The starting design is a 70-residue minibinder that rests its first and third helices against a MIP18 family-like domain-containing protein from an unclassified Candidatus Omnitrophota bacterium. All structures and outcomes here are computed rather than measured, so real binding may differ.

Target: MALTEQQVMDALKPIEDPELHLGIVDLGLIYGADINPQPEGDDVKLTMTFTSPFCPYGPQLKASVQRTIAAIPGVKNAVVNIVFTPPWDPHTMASEDCKLALGLGWDEDTPEGGTEIERER

Starting binder: QSPLAIYAKMFLRVLREGDYGSLFDAAMNKARDLIEELRDAGDEAAARRLARVRRRNYRYVERVRRRRAR

Co-folded model of the target and the binder:
Amino acid sequence: MALTEQQVMDALKPIEDPELHLGIVDLGLIYGADINPQPEGDDVKLTMTFTSPFCPYGPQLKASVQRTIAAIPGVKNAVVNIVFTPPWDPHTMASEDCKLALGLGWDEDTPEGGTEIERER
Amino acid sequence: QSPLAIYAKMFLRVLREGDYGSLFDAAMNKARDLIEELRDAGDEAAARRLARVRRRNYRYVERVRRRRAR
Repeated sequence: MALTEQQVMDALKPIEDPELHLGIVDLGLIYGADINPQPEGDDVKLTMTFTSPFCPYGPQLKASVQRTIAAIPGVKNAVVNIVFTPPWDPHTMASEDCKLALGLGWDEDTPEGGTEIERER
Repeated sequence: QSPLAIYAKMFLRVLREGDYGSLFDAAMNKARDLIEELRDAGDEAAARRLARVRRRNYRYVERVRRRRAR
């Protein structure tokens, strides 16, 4: 009956990071969703980050996320809050399949090489 | 599109579809081609990174294949 965080996350799954072209949910860029029911519909505040604070496509991604949440049935208002604390860390935040695909989270070799993803480049 | 991103999307499909035959072979061949392109462009750091990722993913699939063969 009421809108859930999982419904918000499901709606966001097709959205890809414009530089990595991997799903923003799989990358772990969504930090949370605050859903506040109102008489005329739900207010949703999504907290998320970018893969880099210097990403030139950040405003475009933010707008796409906002439009997607606003289109969910029952949502009256959607606000996207971009944060950089905690800093995005794919080793702890990306899905296991996404980490394998990027060469992160391996346990065959020493963790010494655990910085395989170049710092956004 | 970054070469790592191109390869990563292909390997993510390999994992999700569980196709360690033809789809996996296609991903490995694409990674090889992308590594060569990066080296031709002079981006040796990106080439070394993609080569390491390709090698680790190959080893991962080898282990999966051995488990399935039992």

At the binder's tip, Q1 hydrogen-bonds to target H21. Along helix 1, K9 and R16 form salt bridges with target E16 and D26, while A5, A8, F11, L12 and L15 cover target L20, L22, D97, L100 and A101. From helix 3, V53, R56 and Y60 lie against the target stretch from L100 to W106. Binder R49 hydrogen-bonds to the backbone of target E116, and R63 pairs with target E108.

Each round mutates the template, meaning the best binder so far.

Round 1. Would K to R at position 9 be expected to raise or lower binding?

Result: Neither; predicted binding stays about level. Arginine keeps the salt bridge to target E16 and the contact with H21, though it loses L22. The shared positive charge probably makes the two interchangeable. The template keeps lysine.

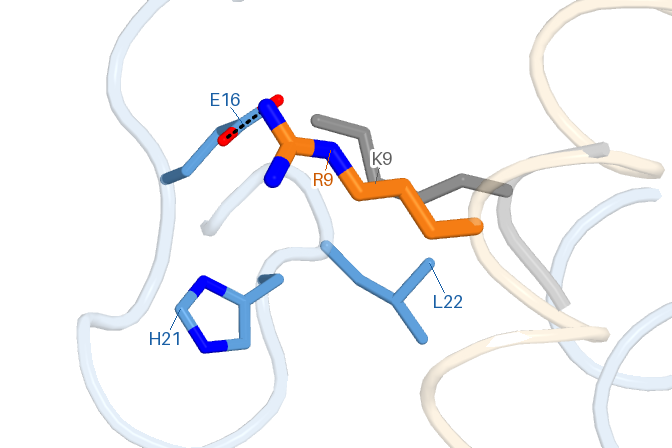
K to R at position 9, with the old side chain gray, the new one orange, and target E16, H21 and L22 blue. These views use one predicted model apiece and draw its polar contacts as dashes; the text goes by what most predictions agree on, which may be fewer bonds.

Round 2. Quick check on Q to N at position 1, A to N at 46, R to V at 52 and N to Y at 57: gain, loss or wash?

Result: A predicted loss. Binder Q1 had a hydrogen bond to target H21, N57 grazed target L100 and A101, and the other two had no lasting contact. The variant cannot be placed reliably, and no single mutation can be blamed.

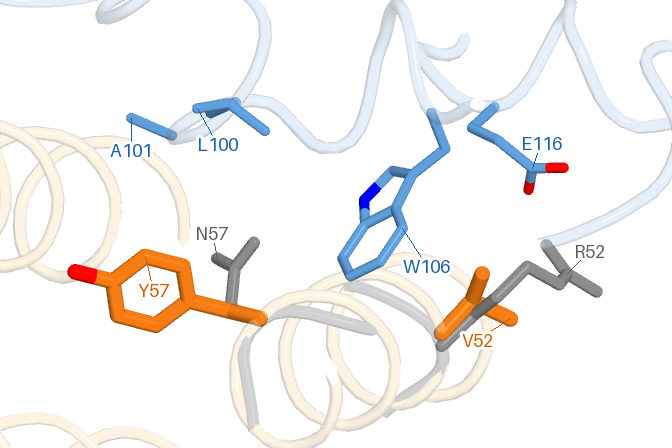
R to V at position 52 and N to Y at 57, overlaid on the earlier pose beside target L100, A101, W106 and E116.

Round 3. What does L to Y at position 15 do to the strength of the complex?

Result: It is predicted to weaken it. Leucine lies against target D97 and L100. The larger ring may fit poorly in this particular template, but its placement is too uncertain to tell.

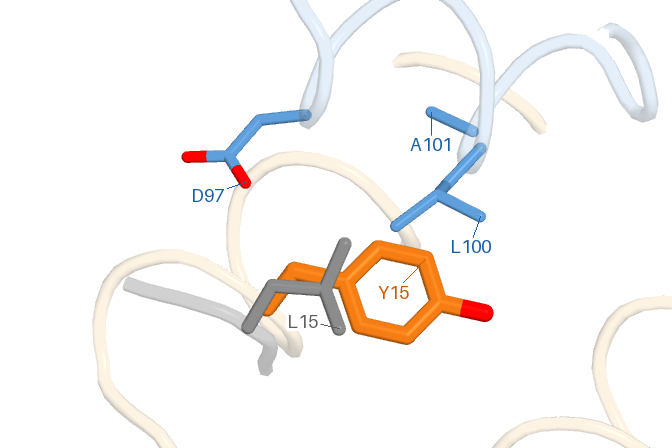
L to Y at position 15, beside target D97, L100 and A101.

Round 4. Is L to F at position 12 an upgrade?

Result: No, more of a predicted sidegrade. Leucine touches target D97, while the phenylalanine variant has no dependable pose. A bigger hydrophobic group seems to add nothing, so leucine stays.

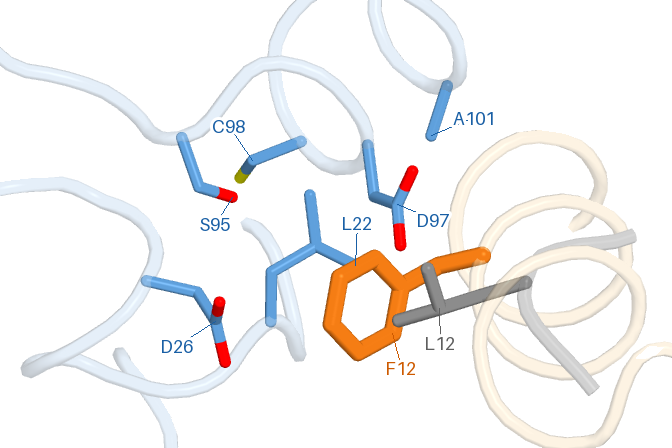
L to F at position 12, among target L22, D26, S95, D97, C98 and A101.

Round 5. Should L to H at position 4 raise or lower binding?

Result: Lower it, according to the prediction. This helix 1 leucine only brushes target L102. A more polar side chain may suit that greasy neighbor less well, though the variant's contacts are unclear.

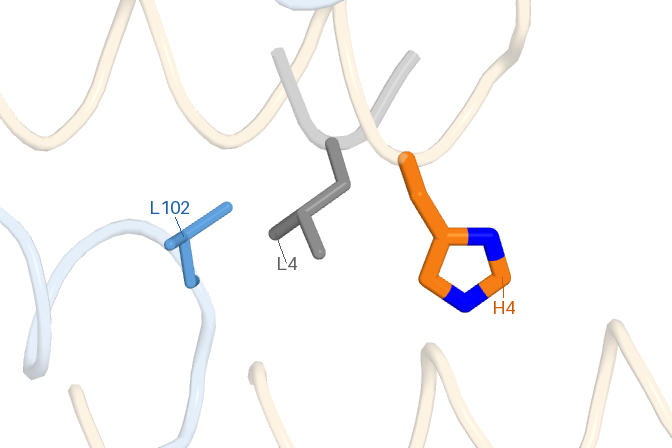
L to H at position 4, near target L102.

Round 6. F to M at position 11, A to G at 31, D to A at 40 and R to K at 56: gain, loss or wash?

Result: A predicted gain, and all four enter the template. Methionine keeps phenylalanine's contact with target A101. At 56, arginine's contact with target W106 gives way to a lysine hydrogen bond with the target's G103 backbone. Positions 31 and 40, in helix 2, make no steady contact before or after.

The binder also shifts, so that its L15 gains contact with target A101 as A8 loses it. The new hydrogen bond and the flexible methionine are plausible contributors, but neither is tested alone.

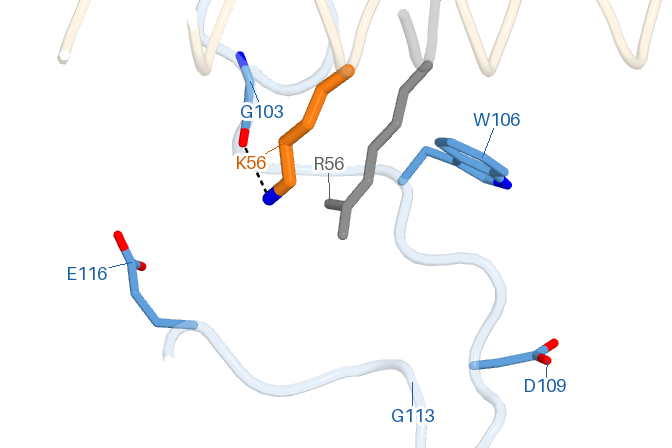
R to K at position 56, with target G103, W106, D109, G113 and E116.

Round 7. What does E to T at position 17 do to the strength of the complex?

Result: Nothing notable in the prediction. Neither side chain engages the target from this helix 1 site. Elsewhere, binder R59 gains a salt bridge to target E108, and K9 stops leaning on target H21. The template keeps glutamate.

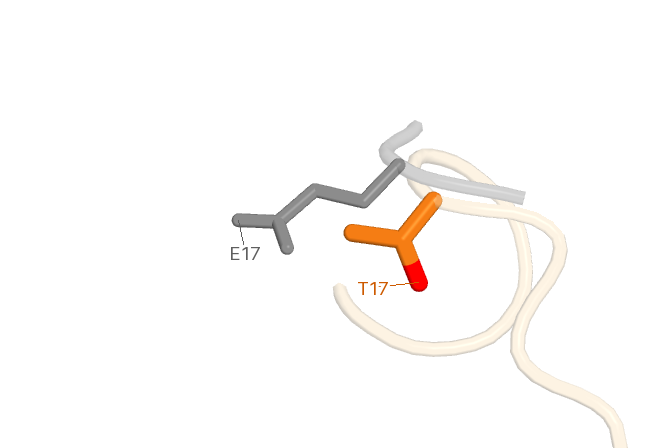
E to T at position 17, with no target residue near enough to draw.

Round 8. Is the combination of Q to Y at position 1, Y to F at 7, A to N at 8 and R to F at 59 an upgrade?

Result: No, a large predicted downgrade. In the template, these residues meet target H21, A101 (faintly), L22 and W106, respectively. Placing a polar asparagine against target L22 could be costly, but with four mutations and no trustworthy pose, that is a guess.

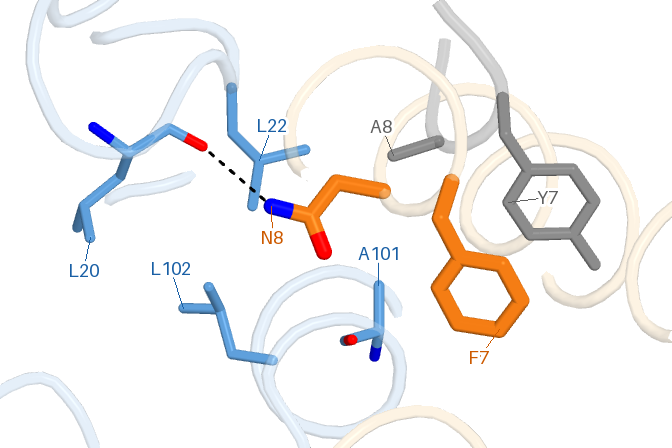
A to N at position 8 and Y to F at 7, near target L20, L22, A101 and L102.

Round 9. Would A to I at position 5, K to R at 9, R to M at 55 and K to M at 56 raise or lower binding?

Result: They are expected to lower it. Binder A5 only skimmed target L20 and H21, R55 had no steady partner, and arginine at 9 was neutral on the earlier template. Methionine cannot make K56's hydrogen bond to target G103, which makes it a suspect, though the variant's uncertain structure cannot confirm this.

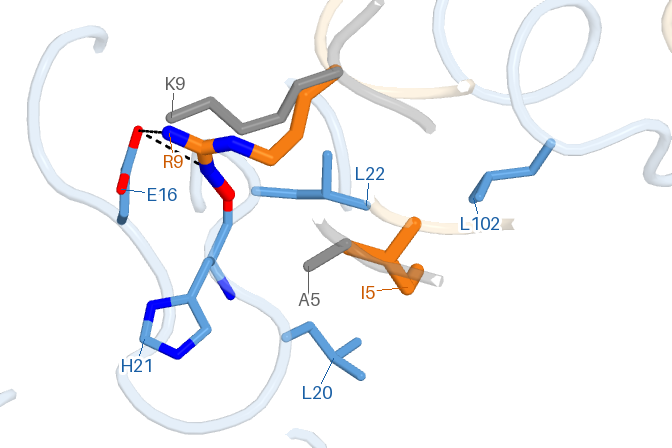
K to R at position 9 and A to I at 5, with target E16, L20, H21, L22 and L102.

Round 10. Quick check on K to Y at position 9: gain, loss or wash?

Result: A computed loss. Lysine pairs with target E16 and touches H21, whereas the tyrosine variant finds no clear placement. Since arginine alone was tolerated, the missing positive charge is the likely cause.

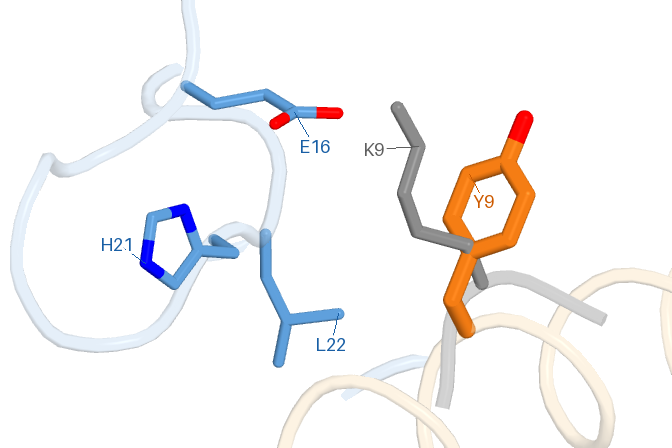
K to Y at position 9, beside target E16, H21 and L22.

Round 11. What does S to P at position 2 do to the strength of the complex?

Result: It strengthens the modelled complex greatly. Serine had no steady contact, while proline rests against target H21. Its ring offers the histidine a nonpolar surface and may also stiffen the loop leading into helix 1. Proline joins the template.

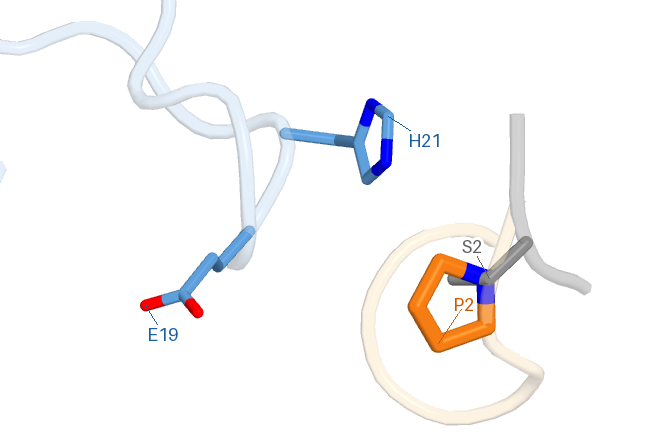
S to P at position 2, near target E19 and H21.

Round 12. Is R to P at position 63 an upgrade?

Result: No, a steep predicted downgrade. Arginine lay against target W106, and the variant cannot be positioned with confidence. Proline lacks the backbone NH that a helix needs, so it probably disrupts helix 3 as well as removing that long side chain.

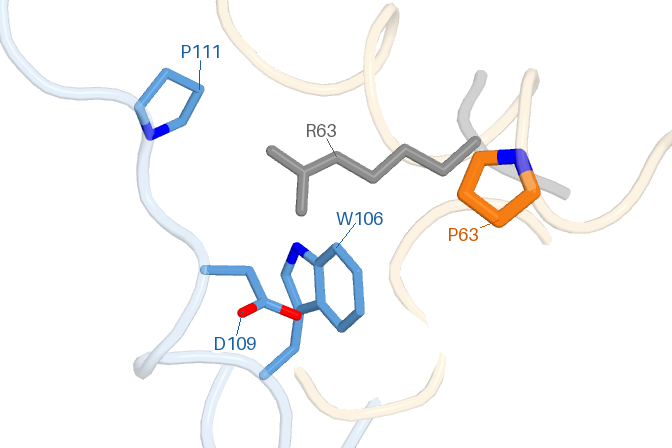
R to P at position 63, overlaid on the earlier pose with target W106, D109 and P111.

Round 13. On the current template, would L to Y at position 15 raise or lower binding?

Result: Raise it, the prediction says, and tyrosine is carried forward. It covers target D97, L100 and A101, just as leucine did, but other contacts change. Binder L12 reaches target C98, and N57 hydrogen-bonds to the target's A101 backbone. Meanwhile, binder L4 and R16 lose touch with target L102 and D97, and K56 loses a salt bridge to target D107.

This same mutation hurt in round 3. The mutations adopted since then, perhaps through the shifted pose, seem to let the larger ring fit.

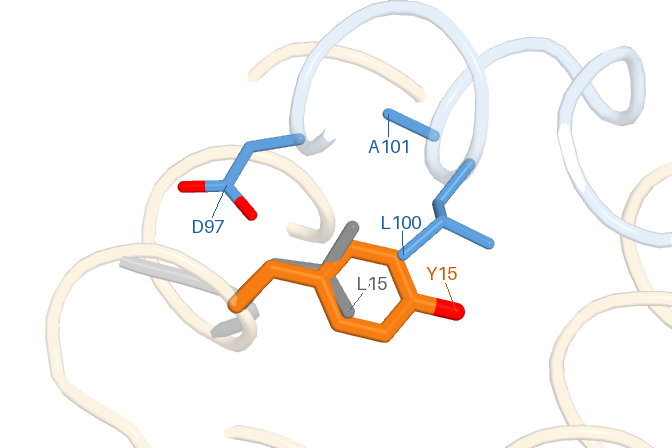
L to Y at position 15, with the old binder overlaid on the new pose beside target D97, L100 and A101.

Round 14. N to D at position 57: gain, loss or wash?

Result: A heavy predicted loss. Asparagine's amide can donate a hydrogen bond to the backbone of target A101. Aspartate is nearly the same shape but cannot donate, and it brings negative charge toward an acidic target. That probably explains the drop, although no reliable pose shows it.

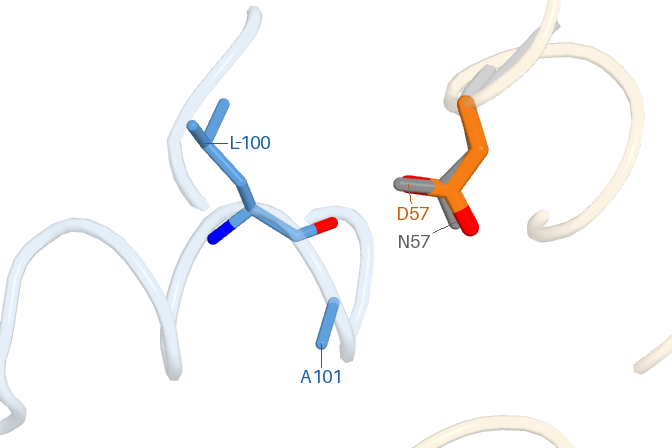
N to D at position 57, overlaid on the earlier pose beside target L100 and A101.

Round 15. What do A to L at position 8, V to W at 53, N to R at 57 and R to Q at 59 do to the strength of the complex?

Result: They are predicted to weaken it sharply. Binder A8 lightly touched target L22, A101 and L102, and V53 sat against target L102. Binder N57 bonded to the target's A101 backbone, and R59 paired with target E108. Three larger side chains may crowd the interface while glutamine gives up a charge, but the pose is unresolved and the effects cannot be separated.

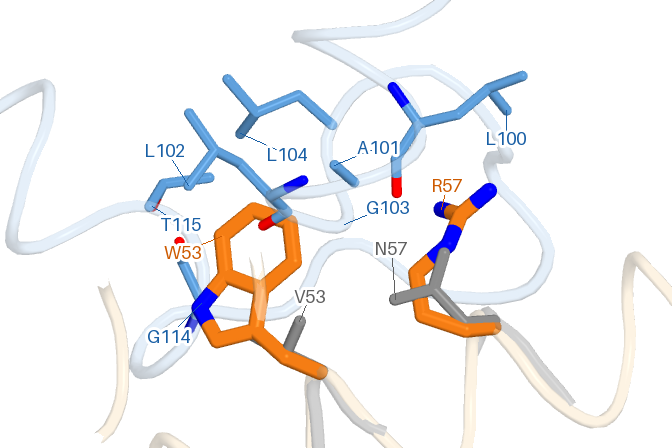
N to R at position 57 and V to W at 53, overlaid on the earlier pose with target L100 through L104, G114 and T115.

Round 16. Is P to S at position 2 an upgrade?

Result: No, a predicted downgrade. Returning to serine removes this position's contact with target H21, supporting the reading of round 11. Proline stays.

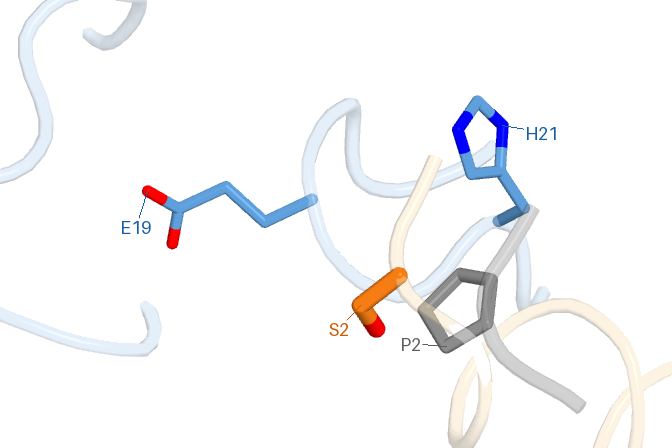
P to S at position 2, near target E19 and H21.

The best design is the template from round 13: QPPLAIYAKMMLRVYREGDYGSLFDAAMNKGRDLIEELRAAGDEAAARRLARVRRKNYRYVERVRRRRAR

It carries S to P at position 2, F to M at 11, L to Y at 15, A to G at 31, D to A at 40 and R to K at 56. Its predicted binding is far better than the starting design's, and its interface is confidently modelled.

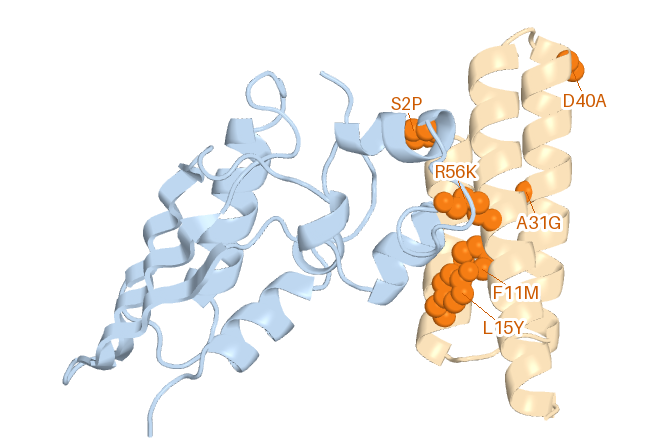
The final complex, with the target pale blue, the binder pale orange, and side chains that differ from the start as orange spheres.

For this target, the predictions favor a binder that holds two patches. Around the target's H21 loop, they favor proline at binder position 2 and a positive side chain at 9 facing target E16, with binder R16 paired to target D26. Along target D97 to W106, they favor hydrophobic packing from binder L12, M11, V53 and Y60, plus tyrosine at 15 once the other adopted mutations are present. Hydrogen-bond donors at binder 56 and 57 meet the target backbone, with the clearest evidence for asparagine at 57, and binder R59 complements target E108. Several of these residues are supported only by their contacts or by grouped mutations.

The predictions disfavor losing the charge at 9, histidine at 4, aspartate at 57 and proline at 63 within helix 3. Combinations that enlarge the side chains at 8 or 57 also fare poorly, which suggests keeping both compact.